The starting design was a 94-residue helical minibinder, modelled against a KTSC domain-containing protein from Burkholderiales. It sat with its third helix along the target, flanked by contacts from its second and fourth helices.

Target sequence: MPKTYAAPAAFSTKPYVAIPTTPVESHQVAAIGYDAERRTLEVTFTRSPGHIYQYPNVAPEVHTAFMAAESKGKYFGEHIKPLAFDKFPAPVAA

Starting design: QIEMVYDGVIRSVQRAKKKARNKREAIEAFDRIALRVFEIPGLPEDQKEILDDILNDGINMAEDAKTERDVKKVFRKIIAILKTQKQVTLAAMQ

All structures and binding outcomes here were computed rather than measured, and they may be mistaken.

The binder presented an acidic face to basic target side chains. Its Asp31 and Asp52 formed salt bridges with target Arg47, while its Glu49, Asp53, Asp57 and Asp64 paired with target Lys87, Lys81, Lys3 and Lys74, respectively. Near the target's N-terminus, Tyr5 lay among binder Asp53, Ile54, Asp57 and Ile81. Each round made one swap in the parent, meaning the best design up to that point.

In round 1, with the binder acquiring Asn60Trp, the complex was predicted to be less stable. On helix 3, Asn60 had rested against target Gly73 and Lys74 and hydrogen-bonded to their backbone. Tryptophan kept the Lys74 contacts and reached target Glu78, but let go of Gly73, and binder Asp64 ended up near the like-charged Glu78. The lost bond and that repulsion may have outweighed the added surface. The parent stayed.

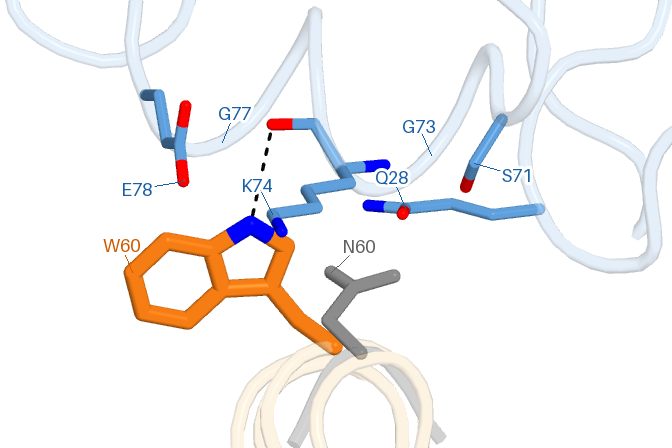
Asn60Trp, with the old side chain in gray, the new one in orange and target residues, including Gly73, Lys74 and Glu78, in blue. Only one of the repeated predictions is pictured each time, with dashes for its possible hydrogen bonds; only those that persist from model to model count as bonds in the text.

Round 2 was Ile81Asn, and the computed call was far better. Isoleucine at this helix 4 position had simply leaned on target Tyr5. Asparagine still touched the ring, and added hydrogen bonds to Tyr5 and the backbone of target Lys3. Binder Ala80 and Thr84 also met target Pro2, and binder Ile50 met target Pro8. An amide can both donate and accept hydrogen bonds, which probably helped secure the target's N-terminal loop. This variant became the parent.

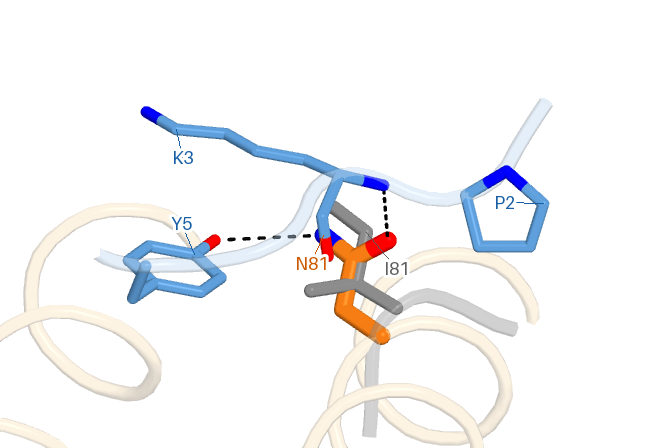
Ile81Asn beside target Pro2, Lys3 and Tyr5.

The binder with Asp57Ile, in round 3, was predicted to be a far weaker hit than the parent. From helix 3, Asp57 had made a salt bridge to target Lys3 and a hydrogen bond to target Tyr5, while also lying against that tyrosine. Isoleucine can form neither bond and held no lasting contact with the target, which likely explained the drop. Asp57 was retained.

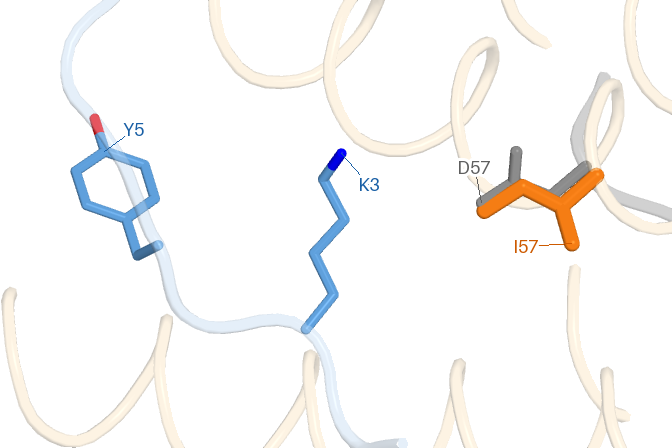
Asp57Ile beside target Lys3 and Tyr5.

As for Glu49Asn, in round 4, the binder ended up binding worse in the prediction. Glu49, early in helix 3, had touched target Pro8, hydrogen-bonded to target His51 and paired with target Lys87. The shorter, neutral asparagine kept only Pro8, apparently giving up the polar contacts with little in return. The swap was set aside.

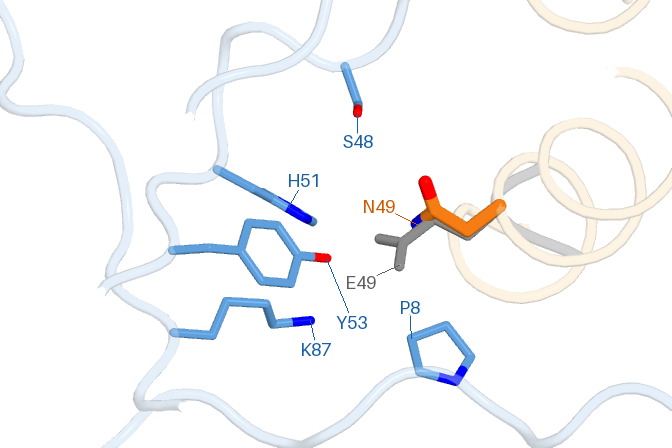
Glu49Asn among target residues including Pro8, His51 and Lys87.

As a variant of the parent, round 5's Ile54Lys was a far weaker predicted binder. Ile54, on helix 3, had offered a nonpolar surface to target Tyr5. Lysine instead hydrogen-bonded to the backbone of target Lys3. Binder Asp53 also lost touch with the tyrosine, which now met binder Ile50 and Val88. The charged side chain seemed to have disturbed the ring's seat, and the parent was kept.

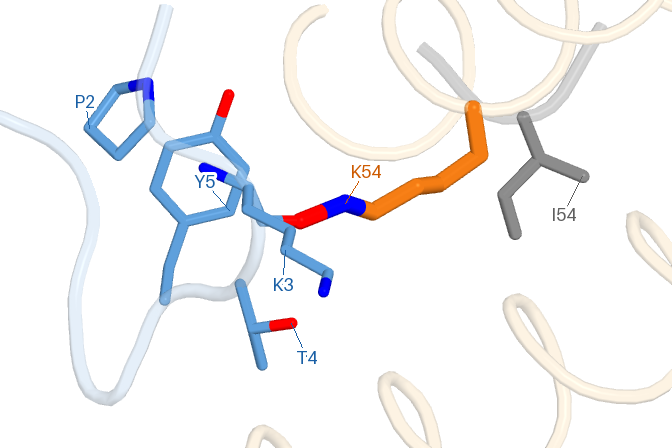
Ile54Lys with target Pro2, Lys3, Thr4 and Tyr5.

In round 6, variant Asp57Val showed a large loss in computed affinity. Valine made no persistent target contact, so the aspartate's bonds to target Lys3 and Tyr5 disappeared. Being smaller than isoleucine did not rescue it, although both branch close to the backbone and might share a cost in a helix. It was not carried forward.

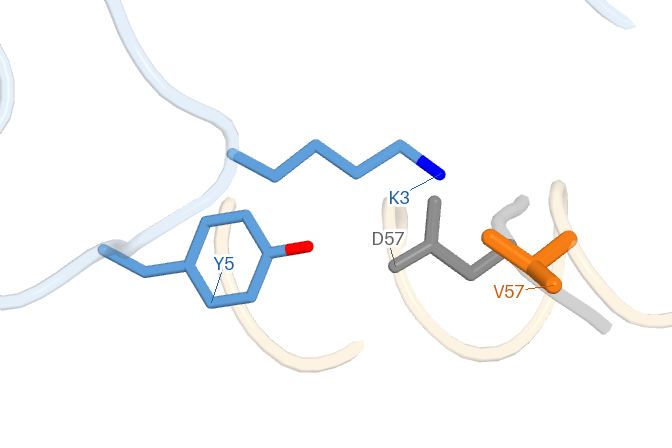
Asp57Val beside target Lys3 and Tyr5.

Once the binder acquired Asp57Ala in round 7, the modelled complex was far less stable. Alanine likewise failed to engage target Lys3 or Tyr5. Because it is small and comfortable in helices, this result pointed to the missing carboxylate, more than crowding or branching, as the common problem. The parent stood.

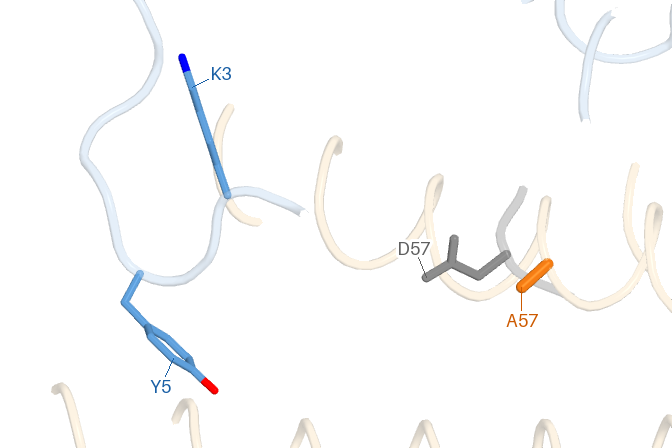
Asp57Ala with target Lys3 and Tyr5.

For Asn56His, in round 8, the predicted call was far worse. Asn56, on helix 3, had hydrogen-bonded to target Arg47 while lying beside target Gln28. Histidine stayed beside Gln28 but bonded to the backbone of target His27 instead. Binder Ala34 also lost Arg47, and binder Asp31 lost its hydrogen bond to His27. The ring appeared to unsettle the polar network around the arginine, and the swap was dropped.

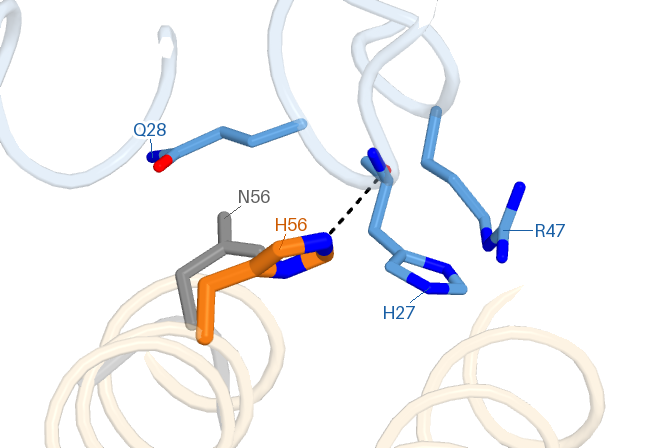
Asn56His among target His27, Gln28 and Arg47.

In round 9, the binder with Glu49Met was a stronger predicted hit than the parent. Methionine surrendered the salt bridge to target Lys87 and the hydrogen bond to target His51, and lay against target Pro8 and His51. Binder Glu45 took up a hydrogen bond to that histidine, while binder Ile50 shifted from Pro8 to target Ala6 and Ala7. Unlike asparagine, a long nonpolar chain could plausibly repay the lost bonds by covering the proline and histidine rings. The new parent carried Glu49Met+Ile81Asn.

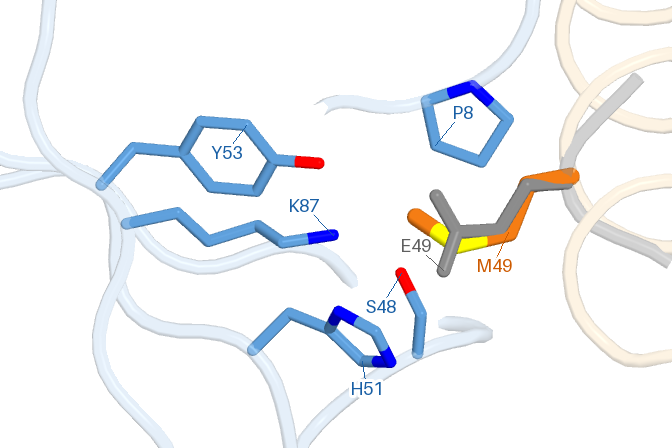
Glu49Met with target Pro8, Ser48, His51, Tyr53 and Lys87.

With Asp53Gln, in round 10, the binder ended up with worse predicted binding. At this helix 3 position both side chains touched target Tyr5, but the salt bridge to target Lys81 became a hydrogen bond from a neutral amide. Binder Asn81 also stopped resting against Tyr5. The charge probably mattered, though the extra length could have contributed. The parent kept Asp53.

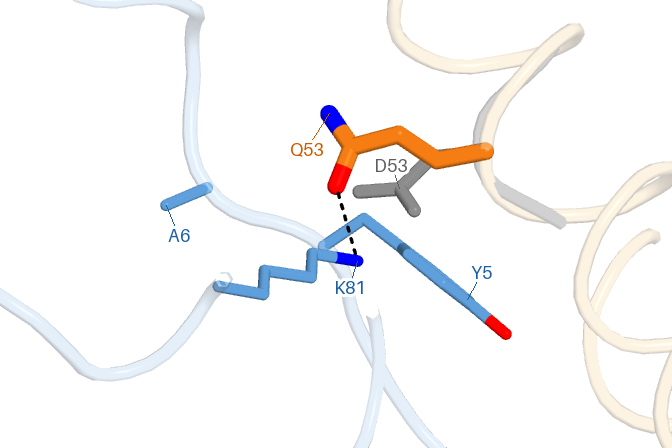
Asp53Gln beside target Tyr5, Ala6 and Lys81.

Round 11's variant of the parent, Leu35Asn, was computed to be a stronger binder. Leucine on helix 2 had only lain against target Arg47, whereas asparagine hydrogen-bonded to it. Binder Asp31 regained its bond to target His27, and binder Glu45 and Met49 settled against target His51 and Ser48, respectively. A polar neighbour may have suited the charged arginine better than a hydrocarbon did. The swap joined the parent.

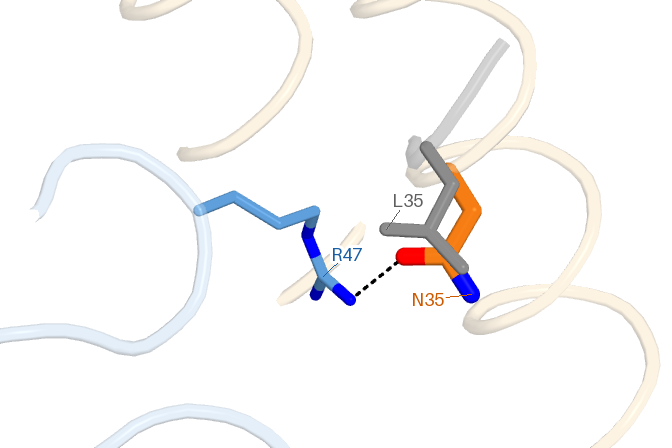
Leu35Asn beside target Arg47.

Variant Asp64Glu, in round 12, brought essentially no change in predicted affinity. Late in helix 3, either acid touched target Lys74 and formed a salt bridge with it, although binder Glu63 lost its contact with that lysine. The flexible lysine presumably accommodated the added length. The parent was left alone.

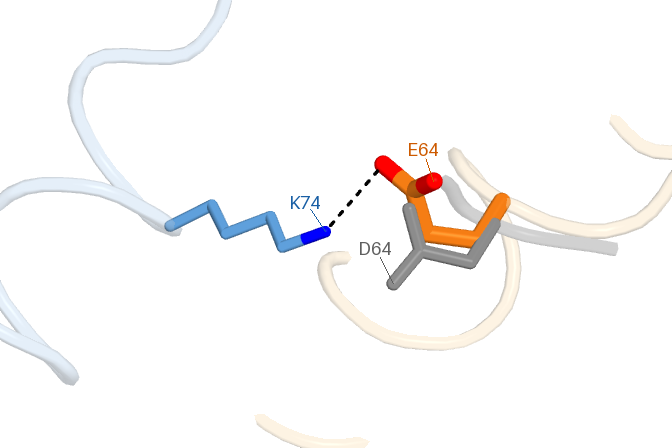
Asp64Glu beside target Lys74.

When the binder took on Asn81Tyr in round 13, the complex was expected to be about as stable as before. Tyrosine lost the hydrogen bonds to target Lys3 and Tyr5 but remained against both residues, and binder Ile50 picked up target Ala6. The broad ring may have compensated, so asparagine's bonds were apparently not the only way to serve this site. Asn81 stayed.

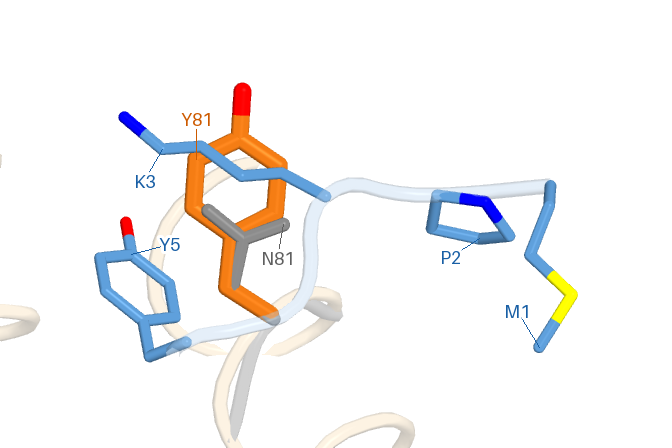
Asn81Tyr with target Met1, Pro2, Lys3 and Tyr5.

Round 14 was Asn35Ser, and the modelled call was no real difference. Serine only grazed target Arg47, without asparagine's hydrogen bond. That suggested the gain in round 11 owed more to replacing leucine with a smaller, polar residue than to the bond itself. The parent kept Asn35.

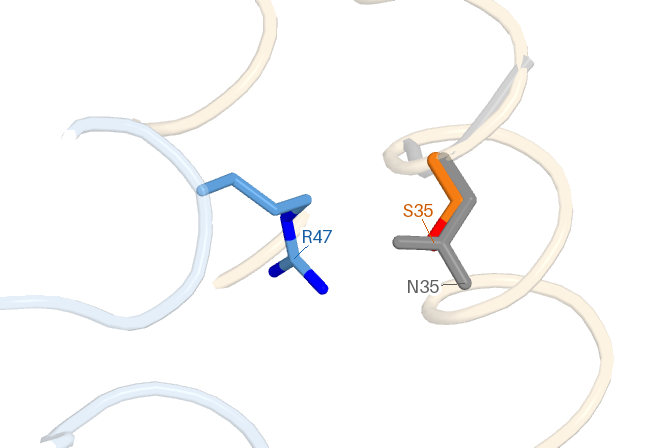
Asn35Ser beside target Arg47.

The binder with Met49Glu, in round 15, was a weaker predicted hit than the parent. This reversal restored the salt bridge to target Lys87 and the hydrogen bond to target His51. It cost methionine's close fit against target Ser48 and His51, along with binder Glu45's hold on the histidine. As in round 9, the methionine arrangement seemed worth more than the charge pair, and it remained.

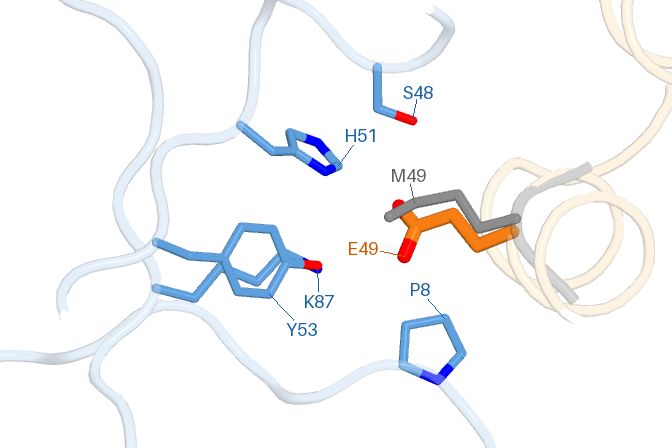
Met49Glu among target Pro8, Ser48, His51, Tyr53 and Lys87.

As for Asp57Trp, in round 16, the binder ended up binding far worse in the model. Tryptophan reached target Pro2 but abandoned target Lys3 and Tyr5. Contacts shifted along the helix too, with binder Met49 leaving target Pro8 and meeting target Tyr53. Bulk appeared no substitute for the carboxylate, and the swap was discarded.

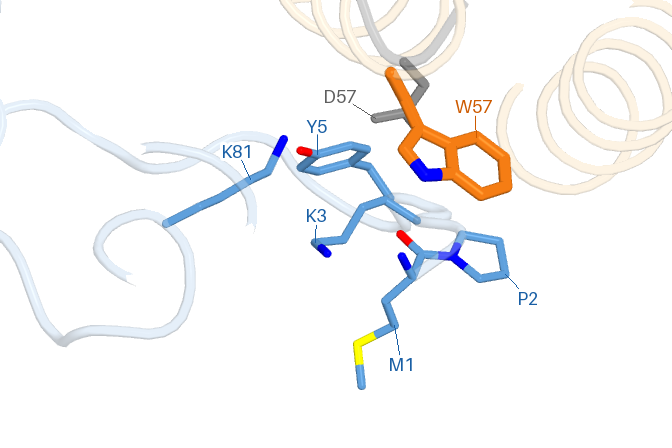
Asp57Trp with target residues including Pro2, Lys3 and Tyr5.

As a variant of the parent, Gln85Phe in round 17 was a far weaker predicted binder. Gln85, on helix 4, had touched target Tyr5 and hydrogen-bonded to its backbone. Phenylalanine kept the touch without the bond, and binder Met49, Ile50 and Asn81 eased away from target Ser48, Ala7 and Lys3, respectively. The backbone bond may have helped hold the target's loop in place. The parent was unchanged.

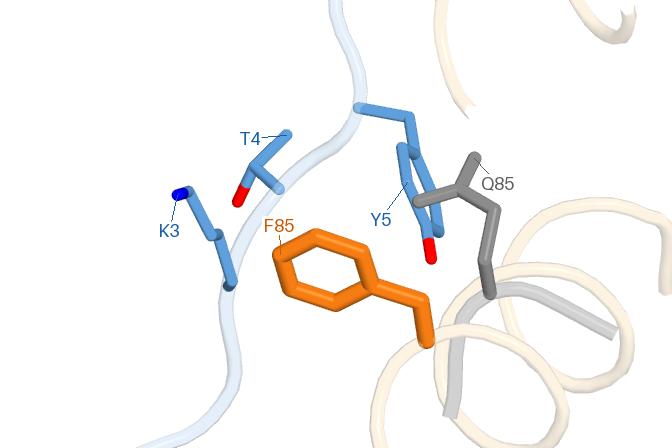
Gln85Phe beside target Lys3, Thr4 and Tyr5.

The best design overall was Leu35Asn+Glu49Met+Ile81Asn. It was predicted to bind far better than the start, and its interface was modelled with confidence.

Final design: QIEMVYDGVIRSVQRAKKKARNKREAIEAFDRIANRVFEIPGLPEDQKMILDDILNDGINMAEDAKTERDVKKVFRKIIANLKTQKQVTLAAMQ

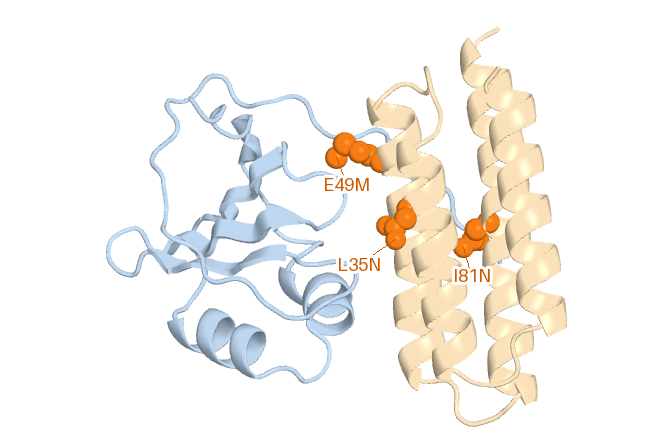
The whole final complex, with the target in pale blue, the binder in pale orange and the side chains that differ from the start as orange spheres.

Above all, the predictions favored a binder that held the target's N-terminal loop around Lys3 and Tyr5. On the binder, that meant aspartate at 57, nonpolar isoleucine at 54, glutamine at 85 to bond with the backbone, and asparagine or tyrosine rather than isoleucine at 81. Around target Arg47, they favored asparagine at binder position 56 and a small polar residue at 35, alongside binder Asp31 and Asp52, whose salt bridges went untested. Elsewhere on the binder, they preferred methionine at 49 against target Pro8 and His51, aspartate at 53 facing target Lys81, and asparagine at 60 near target Gly73, while either acid served at 64. The swaps to avoid were nonpolar replacements of any tested size at 57, lysine at 54, a neutral amide at 49 or 53, and rings in place of the hydrogen-bonding amides at 56, 60 and 85.